The target was a DNA binding domain-containing protein of the excisionase family, from Alphaproteobacteria.

Target sequence: MNVFHTVEQVAERLGLHPKTVLRFIREGRLRATRVGKSYRIIASDLDAFAGVDTSAAKHSVRVTSILEVGDLDLDRAQTIATFLSTAIMSTQARPNPIQLTTAFDDAARLLKVVIIGTPADTAQLLQLTQIQLENLR

Starting minibinder sequence: DETEYLFKDKEDILQFFRLLMKALWDKGEEGAPRQEFKNLARLFNAVEKAYKKGEGRVIFKPQ

Predicted complex (target, then binder):
């Protein structure tokens, strides 16, 4: 499965000239990042830009989750907090972005993580937390 | 199998990971393999370590 598209692939899918796609990127209408000397556009951002919505109107179900992760030093707590903060940044353009708050208690060696979001978003973020904890052992 | 990642500054790094994370996030809603998320986490940690050393690149091999 191809996670990224080039400008040419985006242009082909949208029936536009590549220069038009580049203008959308410059105007901030289509999110892209540079990898080397070229732009890469993730498939889900292209779907959102093209008006392809795979979800119905959002329900107002919100979950508040509190994680307490013990036996962490400051460096590991900062790595986890930054990783999670980065992960949710992709949701900021959505109507119901994930809310994330972290606090590290150095004396207790305890990271507290508060997540507010839909059930699906919360489950995914919990899975990412577990994965990163396993990598940091 | 090794891939070279080039980054100019912290914002470039964060934007790159936001795009990768979003792609995997959407795939995870459909049952994306746990291994892809593990490789992303490993890449994130390697890039963060390289950035703290003042480096603008990392060579990464997924598992």
């Amino acid at each position: 499965m191809n996670v990224f598209h080039t400008v040419e692939q985006v242009a082909e899918r949208l029936g536009l000239h590549p220069k038009t796609v580049l203008r959308f990127i410059r105007e901030g209408r289509l999110r892209a990042t540079r990898v080397g000397k070229s732009y890469r556009i993730i498939a889900s951002d292209l779907d959102a830009f093209a008006g392809v919505d795979t979800s119905a109107a959002k329900h107002s179900v919100r979950v508040t989750s509190i994680l307490e992760v013990g036996d962490l030093d400051l460096d590991r707590a900062q790595t986890i907090a930054t990783f999670l903060s980065t992960a949710i940044m992709s949701t900021q353009a959505r109507p119901n972005p994930i809310q994330l708050t972290t606090a590290f208690d150095d004396a207790a060696r305890l990271l507290k993580v508060v997540i507010i979001g839909t059930p699906a978003d919360t489950a995914q973020l919990l899975q990412l937390t577990q994965i990163q904890l396993e990598n940091l052992r | 199998d090794e891939t070279e990642y080039l980054f100019k500054d912290k914002e470039d790094i964060l934007q790159f990971f936001r795009l990768l994370m979003k792609a995997l996030w959407d795939k995870g809603e459909e049952g994306a393999p746990r291994q892809e998320f593990k490789n992303l986490a490993r890449l994130f940690n390697a890039v963060e370590k390289a950035y703290k050393k003042g480096e603008g690149r990392v060579i990464f091999k997924p598992q």

All structures and binding effects described here were computed with a model, and none was measured.

The first step was W25F, in the binder's first helix, and the variant was expected to bind the target more weakly than the starting design. W25 had rested against target I98, D121, Q124, L125 and L128, with a hydrogen bond to D121 and a backbone hydrogen bond to Q124. The variant could not be placed reliably on the target, so its contacts were unknown. Phenylalanine is smaller and lacks the indole NH, which suggested a loss of both packing and polar anchoring. The starting design remained the current lead.

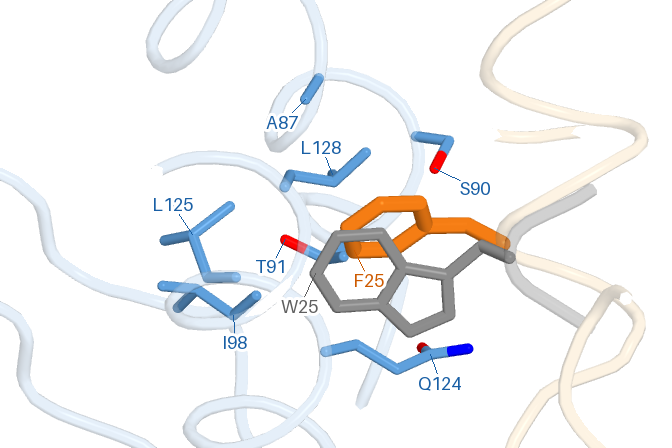
W25F, with the old side chain in gray, the new one in orange, and target residues including I98, Q124, L125 and L128 in blue. The close-ups each come from a single predicted structure, whose polar contacts are dashed; only those that persist from model to model count as bonds in the text.

E48F, in the second helix, was classed as affinity-enhancing in the predictions. The glutamate had made a hydrogen bond to target T79, whereas the phenylalanine lay against both T79 and T82. Threonine carries a methyl group beside its hydroxyl, so this stretch of target helix probably offered a good surface for a nonpolar ring. Contacts also shifted elsewhere: binder L24 reached target F83 and binder R42 reached target N135, while binder M21 and F37 left target L128. The E48F variant became the current lead.

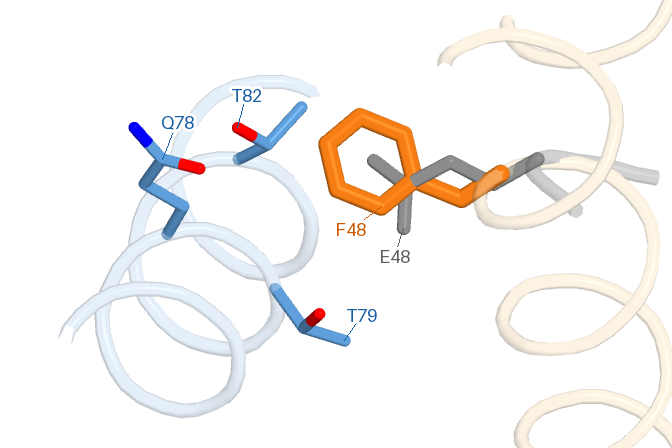
E48F beside target Q78, T79 and T82.

After N45Y, in the second helix, predicted binding deteriorated sharply. N45 had formed a hydrogen bond with target Q132, and no dependable bound arrangement emerged for the tyrosine variant. A large ring may have fitted poorly where a short amide had been, although there were no new contacts to confirm this. The replacement was dropped.

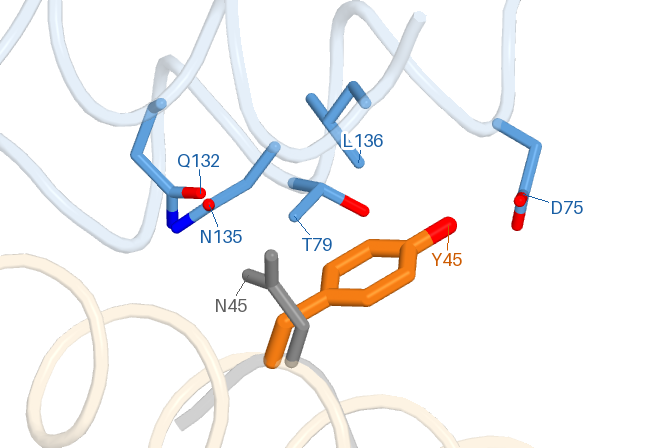
N45Y, overlaid on the earlier design's pose, with target T79, Q132, N135 and L136.

In the computational screen, M21A in the first helix was predicted to strengthen binding. Methionine had touched target F83, T86 and A87, and alanine kept T86 and A87. Meanwhile binder F17 and F44 gained contact with target T86, and binder R34 with target I131. A plausible reading was that the smaller side chain let its neighbors settle against the target. M21A joined E48F in the current lead.

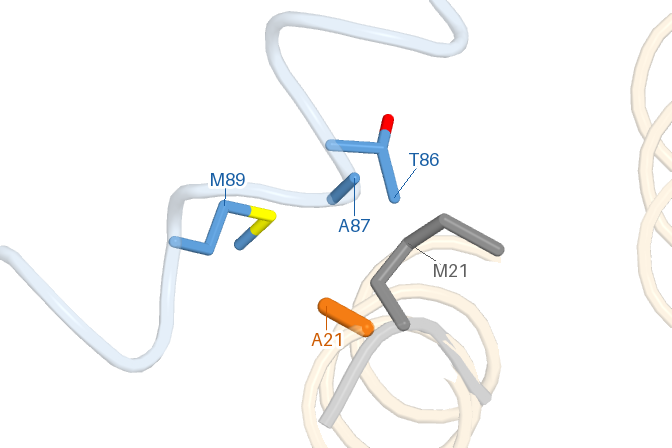
M21A near target T86, A87 and M89, with the old binder overlaid on the new pose.

With F17M+L24T in place, both in the first helix, the binder was predicted to outperform the current lead. F17 had leaned on target T86, whereas M17 only grazed T82 and T86. Binder position 24 met target F83 as either leucine or threonine. Nearby, binder R18, A21 and K22 picked up target T86, F83 and S90, respectively, while binder A41 lost target Q132. The first helix may have seated better with less bulk, but neither replacement could be credited alone. Both were carried forward.

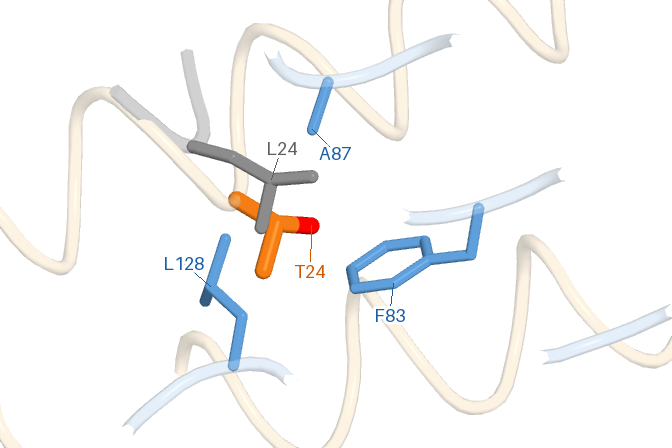
L24T with target F83, A87 and L128.

The F44Y variant, altered in the second helix, was expected to bind more weakly than the current lead. F44 had spanned target T82, F83 and T86. Tyrosine stayed on F83 and made a hydrogen bond to its backbone, but gave up both threonines, and binder N45 lost its packing against target T79. Accommodating the hydroxyl apparently cost more in packing than the hydrogen bond returned. F44 was kept.

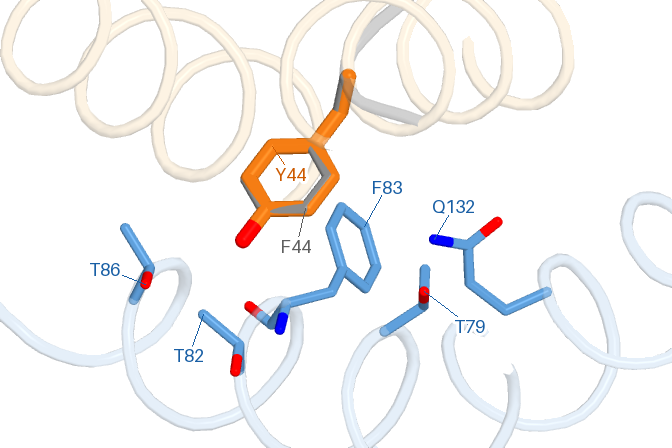
F44Y near target T82, F83 and T86, with the old binder superposed on the new pose.

F44W, at the same position, was classed as affinity-preserving by the model. Tryptophan held on to target T82 and F83 but not T86, and binder N45 again slipped from target T79. Unlike tyrosine, the indole still covered T82, and its broad face may have offset the losses. With no predicted gain, the current lead was unchanged.

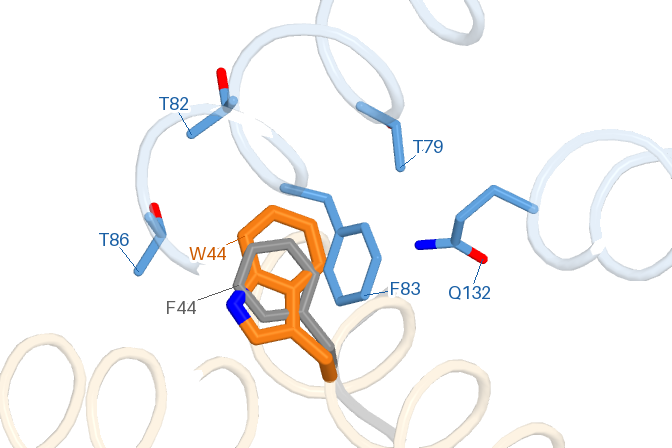
F44W alongside target T79, T82, F83, T86 and Q132.

Modelled binding deteriorated after A41I, in the second helix. Alanine had touched only target F83, while isoleucine also reached I131 and Q132. However, binder F37 lost target Q127, and binder K38 lost its packing on target I131. The branched side chain probably acted as a wedge, adding contacts of its own at its neighbors' expense. A41 stayed.

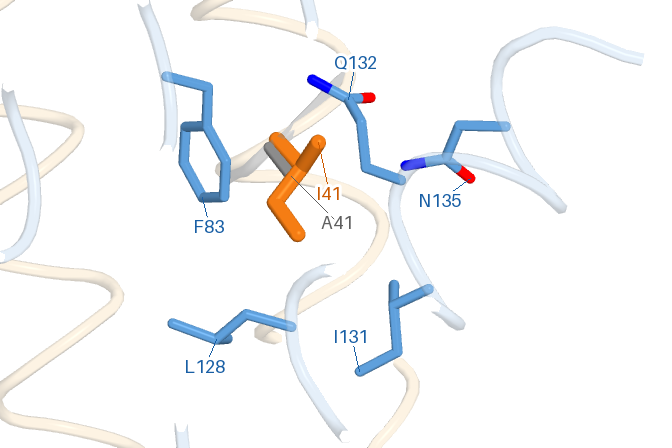
A41I among target F83, L128, I131, Q132 and N135.

The next step, F44V, was predicted to weaken binding greatly. Valine retained target F83 but reached neither T82 nor T86, and farther along the second helix binder K38 lost its salt bridge to target E134. Taken with the tyrosine and tryptophan variants, this suggested that position 44 needed a broad nonpolar face covering T82 and F83 together. The current lead kept its phenylalanine.

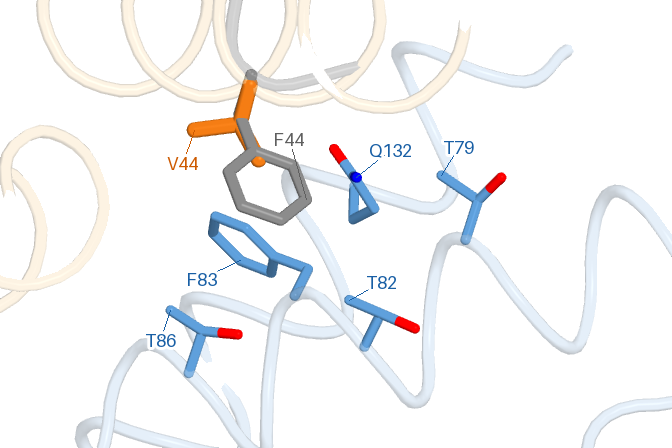
F44V facing target T82, F83 and T86.

With R42K in the second helix, the binder matched the current lead in predicted affinity. Arginine and lysine both lay against target N135, and no other contact changed. Each offers a long chain ending in a positive charge, so the guanidinium group seemed to contribute nothing special here. R42 was retained.

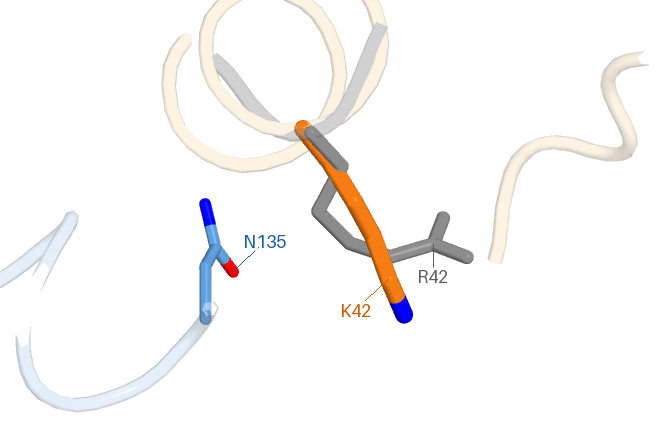
R42K next to target N135.

The F48K variant was expected to bind far more weakly than the current lead. In that design, F48 covered target Q78, T79 and T82. Lysine formed a salt bridge with target D75 and both touched and hydrogen-bonded to T79, but it left Q78 and T82. Binder F44 also lost target T86, and binder N45 lost target T79. Polar pairings must compete with water, and these probably could not repay the loss of the ring's packing. The replacement was not adopted.

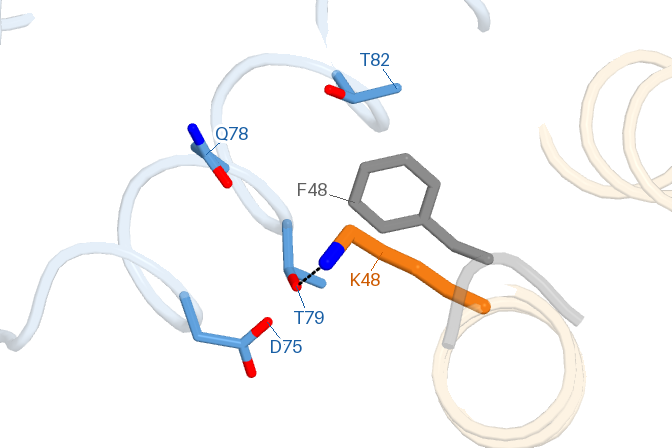
F48K with target D75, Q78, T79 and T82.

N45T was classed as strongly affinity-lowering in the predictions. Like asparagine, threonine rested on target T79 and made a hydrogen bond to target Q132. Elsewhere, binder A41 gained a backbone hydrogen bond to Q132, and binder A21 lost target F83. These modest differences did not explain so large a drop. N45 remained in the current lead.

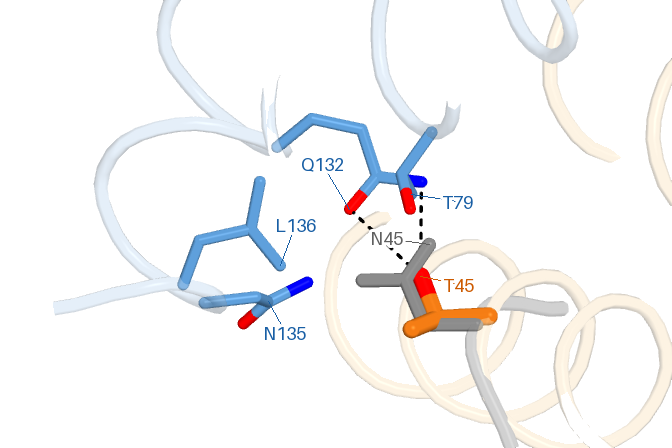
N45T beside target T79, Q132, N135 and L136.

Computed binding improved after F37V, in the second helix. Phenylalanine had contacted target Q127 and I131, whereas valine touched only I131, and binder A21 parted from target F83. The contacts alone did not account for the gain, though a compact hydrophobic group may have fitted against I131 more easily than a ring. F37V was carried forward, so the current lead now held F17M+M21A+L24T+F37V+E48F.

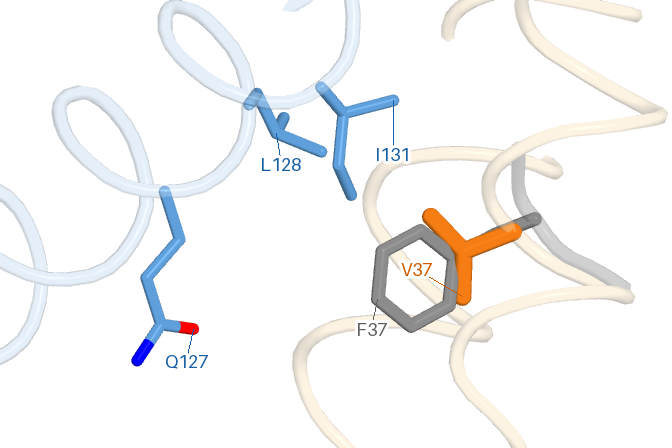
F37V near target Q127, L128 and I131.

In the screen, T24W in the first helix was predicted to weaken binding severely. Threonine had touched just target F83, while tryptophan extended to A87, L125 and L128 as well. The salt bridge between binder K38 and target E134 disappeared. The indole may have crowded a region where binder W25 already met target L125 and L128, disturbing the overall fit despite its own wider reach. T24 was kept.

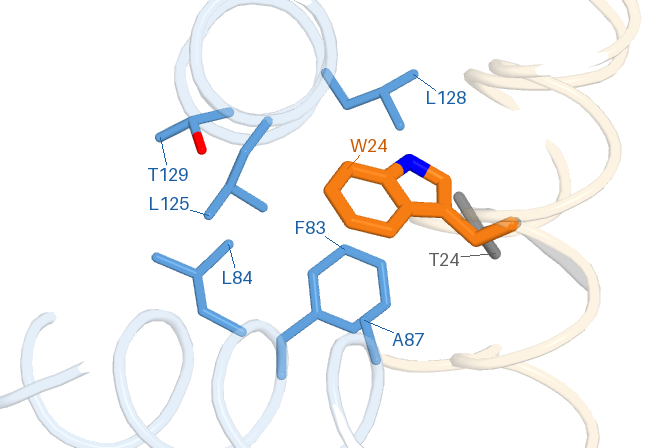
T24W among target F83, A87, L125 and L128, with the old binder overlaid on the new pose.

With K38S in the second helix, the binder was predicted to perform about as well as the current lead. Lysine had lain along target I131 and N135, with a salt bridge to E134 and a backbone hydrogen bond to N135. Serine preserved the backbone bond and added another hydrogen bond to N135, but lost the packing and the salt bridge. Either the new bond compensated or the lost contacts had been worth little. This also made that salt bridge an unlikely sole explanation for the F44V and T24W results. K38 stayed.

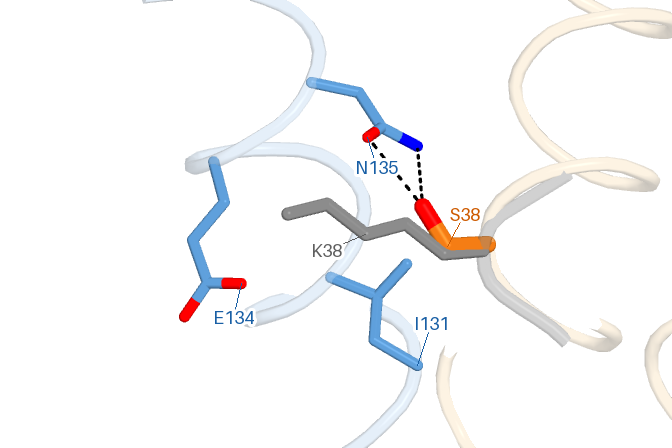
K38S with target I131, E134 and N135.

The A21W variant was expected to bind much more weakly than the current lead. Alanine had sat against target T86 and A87. Tryptophan added target F83 and S90, along with a hydrogen bond to the F83 backbone, but binder K22 lost target S90 and binder W25 lost target T91. Since alanine had also been favored over methionine, bulk here probably held the first helix away from its preferred seat. A21 was retained.

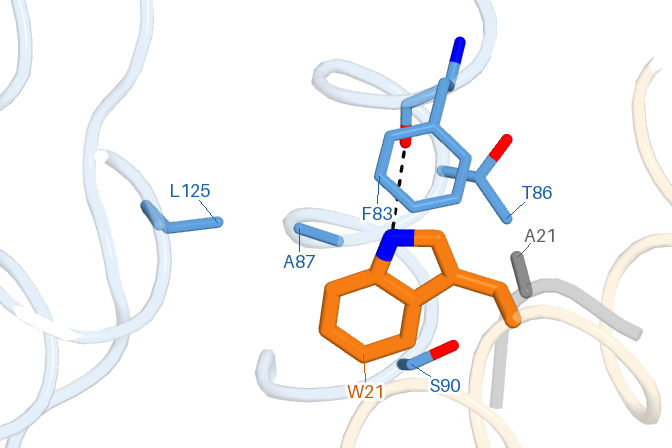
A21W against target F83, T86, A87 and S90.

F48V was classed as affinity-lowering by the model. Where phenylalanine had spread over target Q78, T79 and T82, valine merely brushed T79. Binder N45 also lost target T79, although binder W25 gained target A87. Hydrophobic character alone seemed insufficient at position 48, where the side chain apparently needed reach as well. F48 stayed in place.

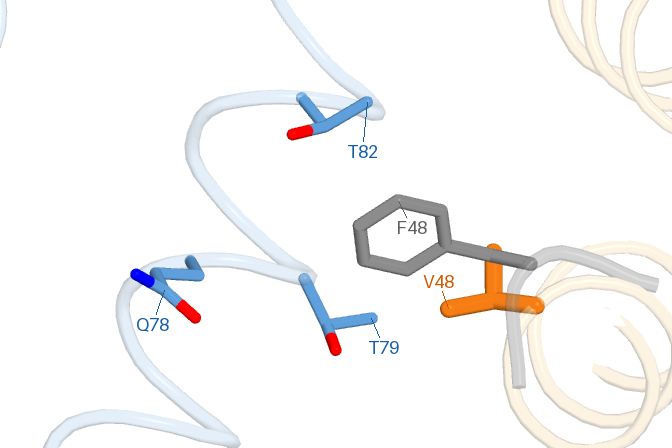
F48V beside target Q78, T79 and T82.

Predicted binding deteriorated after N45V. Asparagine had touched target T79 and hydrogen-bonded to Q132, whereas valine made packing contacts with Q132 and L136. Binder A41 gained a backbone hydrogen bond to Q132, and binder W25 reached target A87. Losing the side-chain hydrogen bond could not be the whole story, because threonine had kept it and suffered a larger drop. Valine and threonine both branch close to the backbone, so that shape may have suited the site poorly. The replacement was set aside.

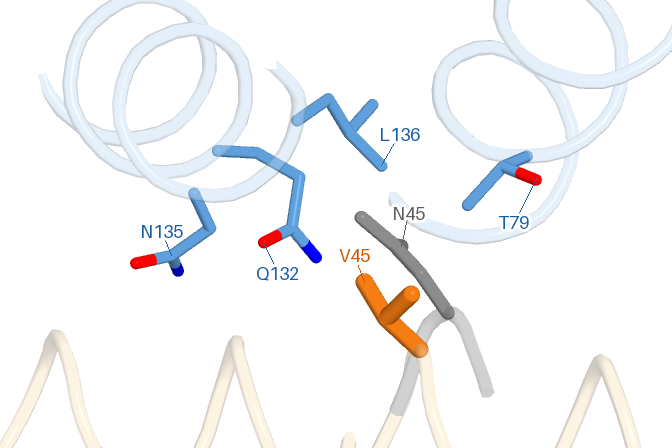
N45V with target T79, Q132, N135 and L136.

The best design overall carried F17M+M21A+L24T+F37V+E48F. It was predicted to bind far better than the starting design, and its interface was modelled with confidence.

Final sequence: DETEYLFKDKEDILQFMRLLAKATWDKGEEGAPRQEVKNLARLFNAVFKAYKKGEGRVIFKPQ

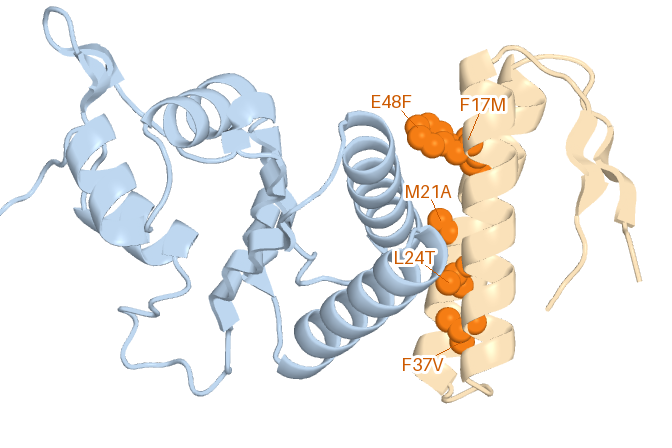
The whole final complex, with the target in pale blue, the binder in pale orange and the side chains that differ from the start as orange spheres.

Against this target, the predictions favored large aromatic side chains at binder positions 25, 44 and 48. Tryptophan at 25 lay among target T91, I98, D121, Q124, L125 and L128. Phenylalanine or tryptophan at 44 covered target T82 and F83, and phenylalanine at 48 covered target Q78, T79 and T82. At binder position 45, asparagine, hydrogen-bonded to target Q132, was preferred to every alternative tried.

Between these anchors, the predictions favored small side chains: alanine at 21 and 41, valine at 37, and threonine at 24, although the gain with threonine was seen only together with M17. Binder positions 38 and 42, near target N135, were more forgiving and accepted serine and lysine, respectively. The changes to avoid for predicted affinity were adding bulk at 21, 24 or 41, shrinking the aromatic anchors, and trading ring packing at 44 or 48 for a hydrogen bond or salt bridge.